Target, a probable phosphoglycerate mutase from Bacillales: MKTLIKEIYKGESKHKQYMMKLALLKPKLGVVMKMTTFYLVRHGIKEKAIGDVPLSEYGIEQAQMTAAYLESKLIKHVYASPLRRAKETAEFIGSRLGLPVLIDNRLRERANWGDLAGQTFQEFVDMWERCSKDRQYVPPVGNSSQQAGERLESFAVEISEANAISEIVAVAHGGLITDFLINVIPPHELMQWHPRFIEVQSDLVPECSITRIEYIKGRYHLIQLADITHLKKTY

Starting design, a 79-residue minibinder: SDDDDRDIAKARIMRSLLNLQFQIRKVLRKLAEIEDDDEDDDDDDDDDRDRNRREERRLERELAKLLAEFAFLLAKLEQ

This is the structural model for those sequences.
């Protein structure tokens, strides 16, 4: 009781002392005021159906585990794709962090099965594979791979210009994430993360995985690719 | 450039310090919550008090770790 009160008081005093030292250092440092760390989260597993469907039961569990992991991070904003699977994933994160979910259309998947009337699943897969092989091919609905990556670049630049040193969650899609990475990270660096990165692409990005990207002074740095360690329960 | 690399390194340290500040505040809040529980609890059994004491010790160890890392990075920022 009294010992605990003393220890809390000591910890608060030390923390306050260190914060005062930091405040005195800031004017002397010339610190870059704009560096954004993006936590690119692929949505959780959706229900098995065409179109814009909700998260499955396991997808909800993945979203909850992801939210628990992100609670330890100083997240300033949570953004999401307008597609339901991404919005629902982001809502679990936002609720846990006490942050509203902000919808941004630039976070939408490269293409979505259900958007082109009458398109069979095999026709969608063929279209998708063509987009992956020819990054300038523009499908009947959706974007080329290059265009999809450019949407995420535009989002990253805008958010980085609007914020000081900050950490941002963006819930999006496997195709979009890898389209962006291929646009902004040199191929030899991507292949250090995975030797067949360019060939495999979005298959490297599991649901509710976290890809961390740092943006500063016009440059992107890949910190972590499609990490799923937060989805592995500790027993 | 060398100036850009230096600025990036300082920005990364500042990001780490901001995250540590957040984590330290969170740990301090949890420690305060345990104290409020002990004061308001007329009917707690011995198992609840033992659980609170174990959690308290865990949080105190974590706080010490966070403060040490904060001090280290703060000193590094001064260089």

The site combines the target's helical N-terminal region, a strand surface bearing Met35, Ile165, Glu167 and Glu214, and a loop at Lys73 and Leu74. The binder's first helix contacts all three, while its second lies along the N-terminal region. The complexes are computer models, so every structure and binding outcome here is predicted rather than measured. Each variant is made from the best design so far, the reference, and compared with it. Substitutions are always in the binder.

We begin with L18I+F22V+E60Q. The binder's Leu18 rests on target Ile165, Phe22 covers target Ser72, Lys73 and Leu74, and Glu60 grazes target Leu4 and Glu7. In predicted binding, this is a step backward. Ile18 keeps its contact and Gln60 stays marginal, but Val22 reaches only Leu74, and the binder loses hydrogen bonds to the backbone of target Glu71 and Leu74. Poorer coverage of the loop is a plausible cause.

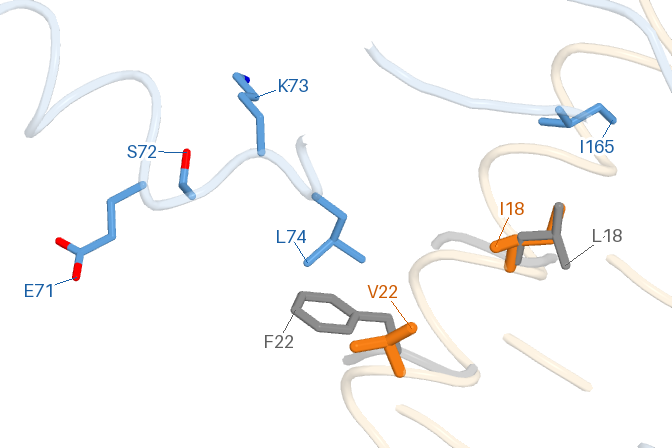
F22V and L18I near target Ser72, Lys73, Leu74 and Ile165, with old side chains gray, new ones orange and target residues blue. Only one of the repeated predictions is pictured each time, with dashes for its possible hydrogen bonds; the discussion ignores those that don't recur across predictions.

N19R+F22Y+L31I changes Phe22 again, along with Asn19, which hydrogen-bonds to target Glu167 and the Leu74 backbone, and Leu31, which touches target Ile8. Against the reference, it likely ties on computed binding. Arg19 forms a salt bridge with Glu167 and a hydrogen bond to target Tyr39, but approaches the like-charged Lys73. Tyr22 retains only Leu74, and Ile31 keeps Ile8. Gains and losses may cancel.

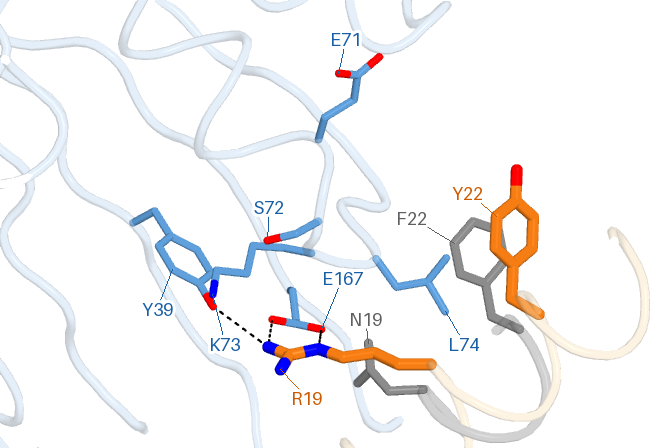
N19R and F22Y beside target Tyr39, Lys73, Leu74 and Glu167.

In D7L+A11M+R15W, the outgoing Asp7 pairs with target Lys217, Ala11 sits on target Met35, and Arg15 pairs with target Glu214 while hydrogen-bonding to target Thr37. This variant's predicted hold on the target is far looser, and the model finds no dependable placement for it. Trading charged partners for hydrophobic bulk probably suits this partly polar surface poorly.

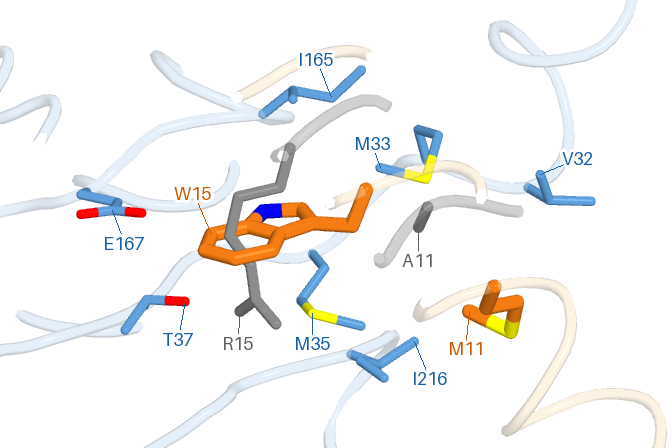
R15W and A11M with target Met35, Thr37, Ile165 and Glu167.

K10F+A11L replaces the binder's Lys10, which brushes target Leu29, and Ala11 over Met35. It yields a binder predicted to be about equivalent to the reference. Phe10 settles against Leu29 and Leu11 spreads across target Met33, Met35 and Ile165. Neighboring binder residues give up contacts, perhaps offsetting the added burial, and the starting design remains the reference.

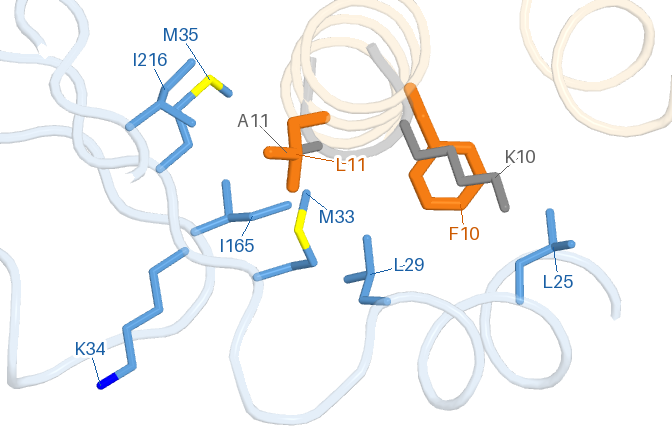
A11L and K10F with target Leu29, Met33, Met35 and Ile165.

E33Q+E60V+A64F alters the marginal Glu60, plus Glu33 and Ala64, neither of which has a lasting target contact. Modeling suggests better binding. Gln33 remains uninvolved, but Val60 meets target Ile8, and Phe64 lies over target Glu7, Lys10, Gly11 and Lys14. Glycine leaves room on a helix surface for a ring, which the flanking side chains' aliphatic stems can cradle. That and removing an acid near Glu7 could both help. All three substitutions enter the reference.

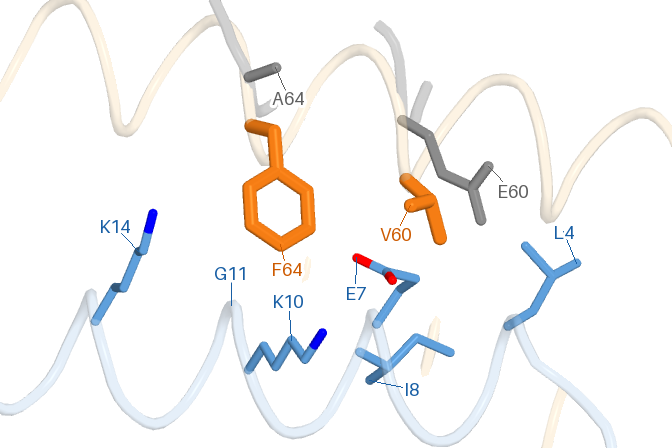
A64F and E60V with target Glu7, Ile8, Lys10, Gly11 and Lys14.

K10A+F64Q replaces that ring and the binder's Lys10, which now lies against target Leu29. Binding is predicted to fall below the reference. Gln64 hydrogen-bonds to target Glu7 but no longer covers the patch, and Ala10 only skims target Leu29 and Val32. An exposed hydrogen bond is probably poor payment for the lost nonpolar contact.

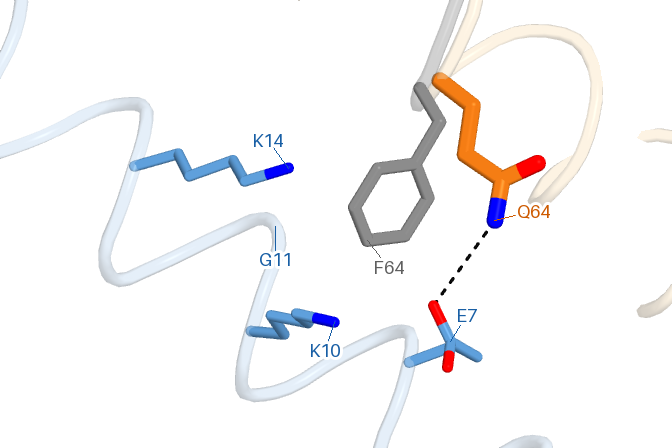
F64Q beside target Glu7, Lys10, Gly11 and Lys14.

K10Q+R12Q+Q23L changes the same Lys10, together with Arg12, which lies on target Met35 and pairs with Glu214, and Gln23, which grazes target Ser72. It likely loses heavily on computed binding, and no reliable complex emerges. I suspect the removal of the Arg12 salt bridge, though the three changes cannot be separated.

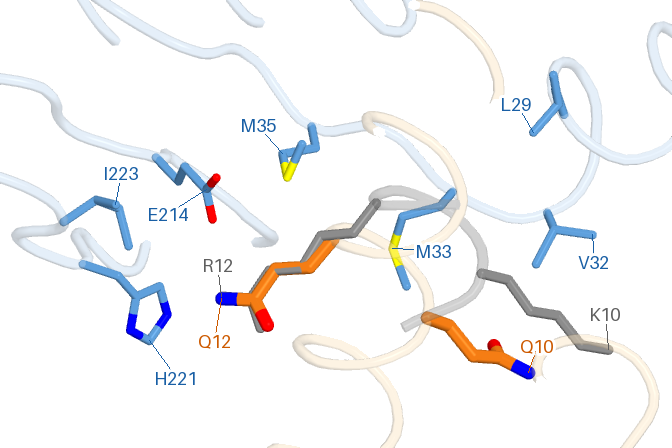
R12Q and K10Q with target Leu29, Met35 and Glu214.

A11L+L63I enlarges Ala11 over target Met35 and changes Leu63, which hardly reaches target Gly11. The modeled hold is looser than the reference's. Leu11 again contacts Met33, Met35 and Ile165, and Ile63 stays peripheral. The binder's Asp7 and Arg15 lose some contact with target Lys217 and Glu214, and β-branched isoleucine suits a helix less well than leucine, but the contacts do not settle the cause.

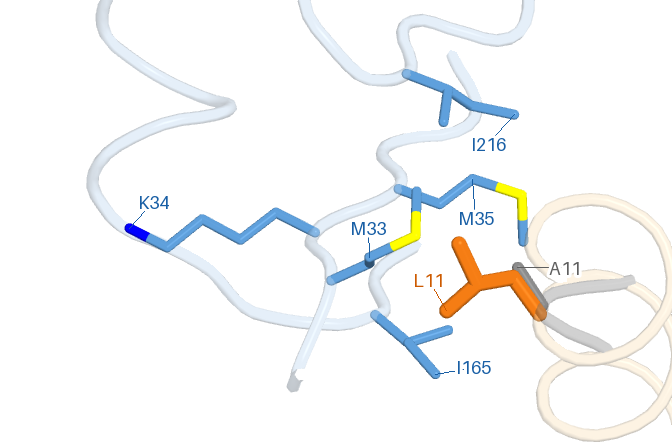
A11L with target Met33, Met35 and Ile165.

N19D+Q21I+A71M replaces Asn19, the partner of target Glu167, along with Gln21 on target Met19 and Ala71 on target Tyr18. It yields a much looser binder in the prediction, and the pose shifts. Asp19 keeps the backbone hydrogen bond to Leu74 but sets a negative charge beside Glu167. Ile21 turns to target Leu22, and Met71 finds no stable partner. Repulsion is a likely contributor.

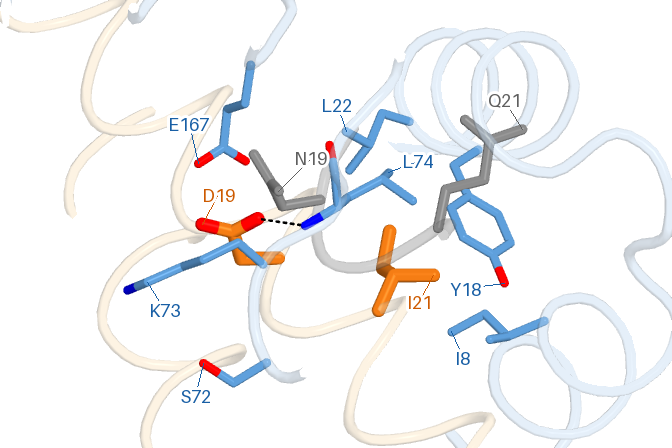
N19D and Q21I with target Leu22, Leu74 and Glu167.

A11L+L28F changes Ala11 over Met35 and Leu28, which touches target Glu12. The calculation suggests improved binding. Leu11 contacts target Val31 as well as Met33, Met35 and Ile165, while Phe28 spans target Gly11, Glu12 and His15. The binder's Lys10 also gains a hydrogen bond to the target Leu29 backbone. Since A11L brought no gain with its earlier partners, the new ring or the combination probably makes the difference. Both are carried forward.

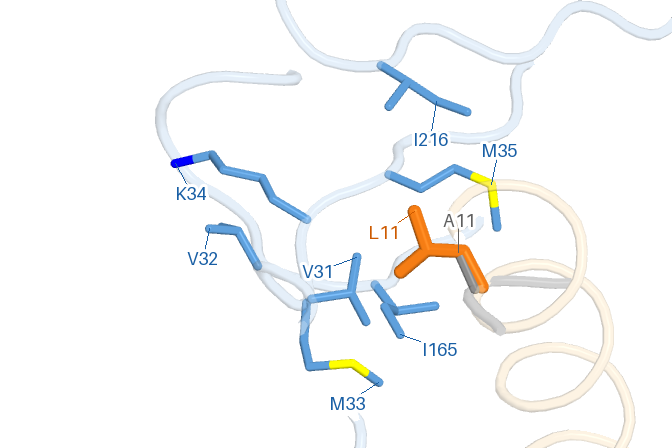
A11L with target Val31, Met33, Met35 and Ile165.

L11K+F64H+F70L replaces Leu11 in its hydrophobic patch, Phe64 over target Gly11, and Phe70 on target Tyr18 and Met19. For predicted binding this is a large step backward, with no trustworthy binding mode. A lysine among methionines and isoleucine would be costly to bury, and the more polar histidine may be a poor stand-in for Phe64.

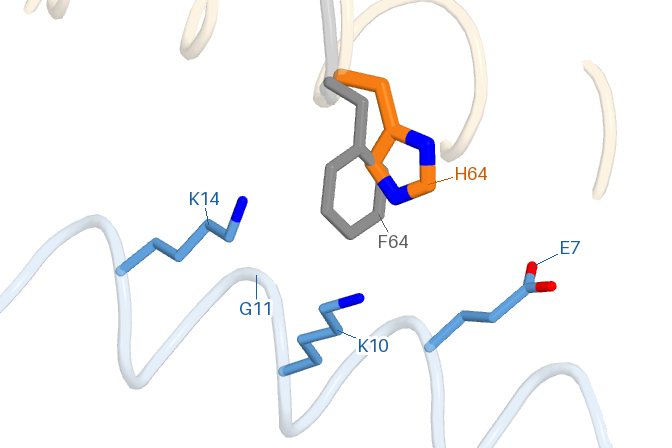
F64H, laid onto the reference's pose, with target Glu7, Lys10, Gly11 and Lys14.

F22W+K65A changes Phe22, currently against target Lys73 and Leu74, and Lys65, which makes no persistent target contact. The prediction is a likely tie. Trp22 extends to target Ser72, but the binder's Gln23 loses its hydrogen bond to that residue's backbone, and Ala65 stays out of the interface. The loop appears to accept a larger ring with little net return.

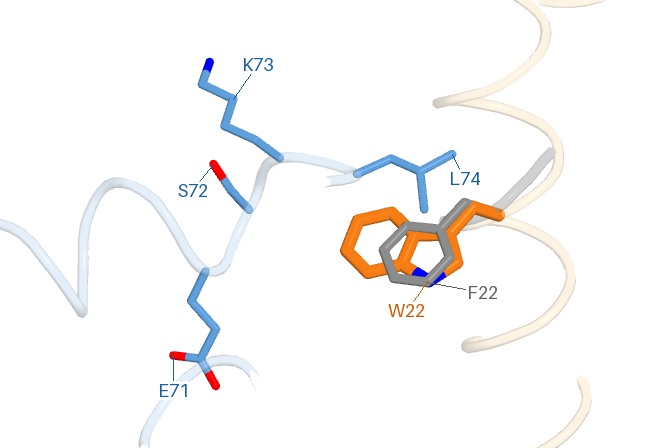
F22W beside target Ser72, Lys73 and Leu74.

N19H+A71V revisits Asn19, bonded to target Glu167 and Leu74, and Ala71 on target Tyr18. The computed hold is neither firmer nor looser. His19 gives up the Leu74 bond but keeps one to Glu167 and leans on target Lys73, while Val71 stays on Tyr18. Asparagine, arginine and histidine can all donate hydrogen bonds to Glu167, as charged aspartate cannot, which may explain why they are tolerated.

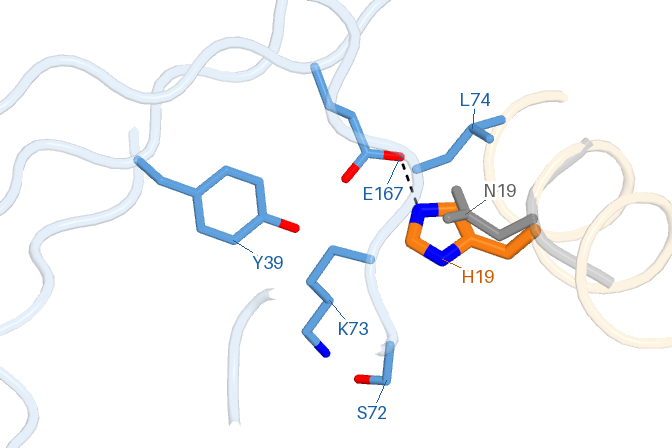
N19H with target Lys73, Leu74 and Glu167.

F28L+E56D+F64E replaces the two rings flanking target Gly11 and shortens Glu56, which touches target Leu4. It yields a far looser modeled binder. Asp56 keeps its contact, but Leu28 reaches only target Glu12, and Glu64 brings its charge close to target Glu7. Uncovering the helix while adding repulsion probably accounts for the drop.

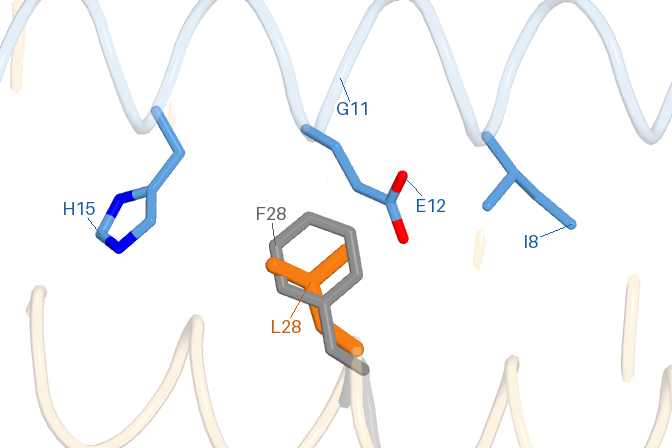
F28L with target Gly11, Glu12 and His15.

In Q21E+L67F+E78V, the outgoing Gln21 touches target Met19, Leu67 nests among target Gly11, Lys14, His15 and Tyr18, and Glu78 rests on target Leu25. Modeling suggests much poorer binding. Glu21 and Val78 keep those partners, but Phe67 loses Lys14 and Tyr18, and the neighboring Phe64 lets go of target Lys10. The rigid ring may fit badly in a space that leucine fills well.

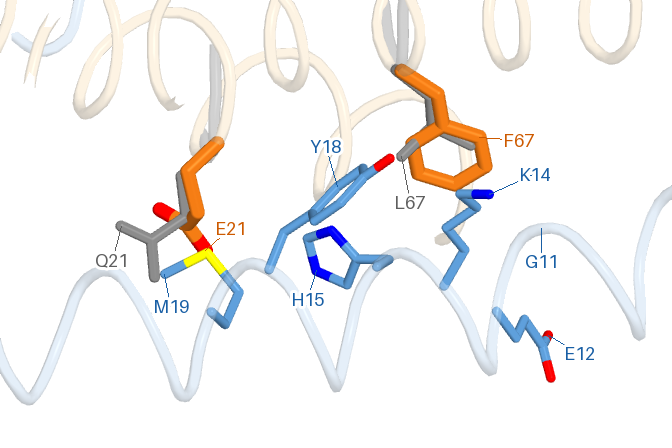
L67F and Q21E with target Gly11, Lys14, His15, Tyr18 and Met19.

F22G+A71M changes Phe22 on the target loop and Ala71 on target Tyr18. Predicted binding falls well below the reference. Met71 still touches Tyr18, but Gly22 has no steady contact, and glycine also tends to destabilize helices. Leaving the loop bare is the natural explanation, although A71M has now appeared in two large losses and may share responsibility.

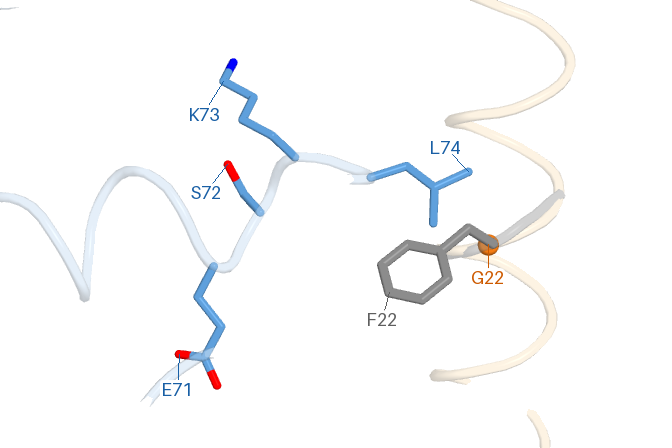
F22G beside target Ser72, Lys73 and Leu74.

D3E+F22W+F70L alters Asp3, which has no regular target partner, Phe22 on the loop, and Phe70 on target Tyr18 and Met19. It likely ties on computed binding. Glu3 stays uninvolved, Trp22 again adds Ser72, and Leu70 keeps both contacts. Position 70 therefore seems not to need a ring, which points toward L11K or F64H as the trouble in the earlier variant containing F70L.

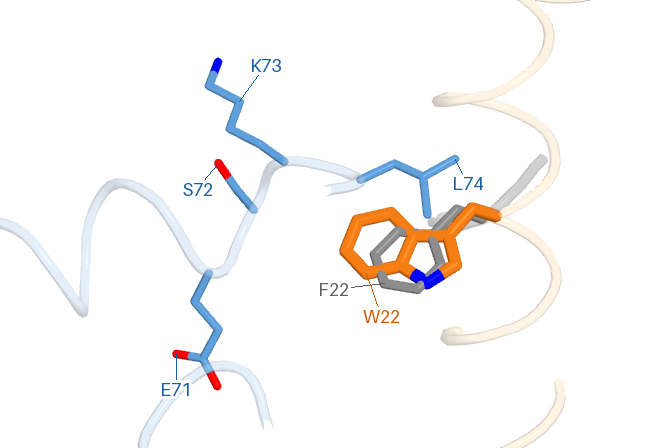
F22W with target Glu71, Ser72, Lys73 and Leu74.

D2G+Q21D+F22W changes Asp2, which lacks a steady target contact, Gln21 on target Met19, and Phe22 on the loop. The predicted hold is firmer than the reference's. Asp21 keeps Met19 and adds a hydrogen bond to target His15, which the binder's Arg25 now contacts too. Trp22 covers Ser72, Lys73 and Leu74, while Gly2 remains uninvolved. Because F22W only tied in other combinations, the His15 bond is the more appealing explanation, though no variant isolates it. All three are kept.

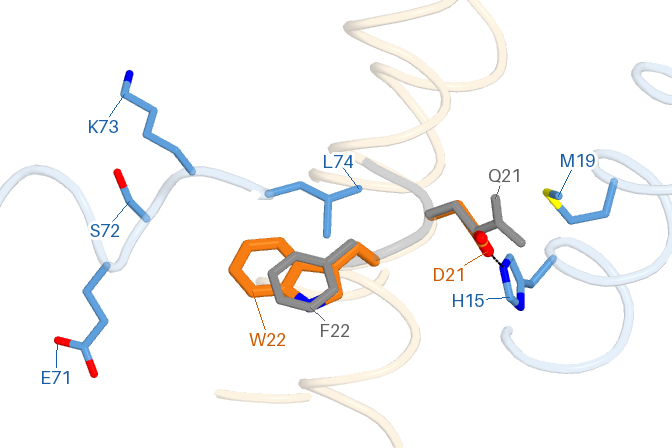
F22W and Q21D with target His15, Met19, Ser72, Lys73 and Leu74.

This is the best design of the run. It carries D2G+A11L+Q21D+F22W+L28F+E33Q+E60V+A64F and is predicted to bind far better than the start, with a confidently modeled interface.

Final design: SGDDDRDIAKLRIMRSLLNLDWQIRKVFRKLAQIEDDDEDDDDDDDDDRDRNRREERRLVRELFKLLAEFAFLLAKLEQ

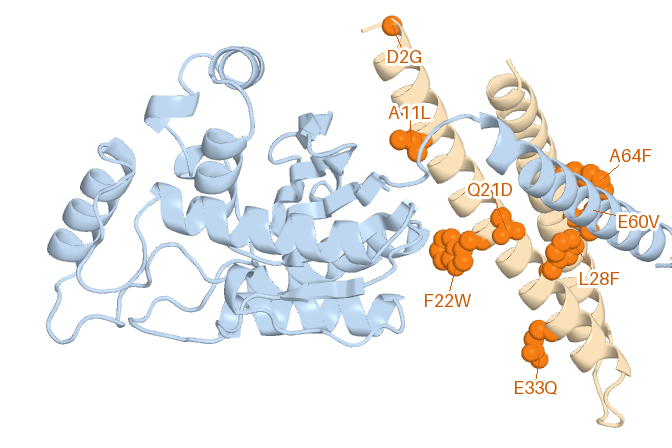
The final complex, with the target pale blue, the binder pale orange and side chains that differ from the start as orange spheres.

Along the target's N-terminal region, the predictions favor broad nonpolar coverage: phenylalanines at binder positions 28 and 64 around target Gly11, valine at 60 against target Ile8, and leucine at 67. Position 70 accepts leucine or phenylalanine, and 71 does best small. Aspartate at 21 offers target His15 a hydrogen bond, although the longer glutamate showed no such bond.

On the strand surface, the favored arrangement has leucine at binder position 11 against target Met33, Met35 and Ile165, though its benefit depends on context. Around it, Arg12 and Arg15 pair with target Glu214, and Asp7 with target Lys217. By the loop, the models prefer a hydrogen-bond donor at 19 for target Glu167 and an aromatic ring at 22 over target Leu74.

The changes to avoid, all seen in combination with others, are acids facing target Glu7 or Glu167, a charge at binder position 11, loss of either arginine, small residues at 22, polar ones at 64, a ring at 67 and methionine at 71.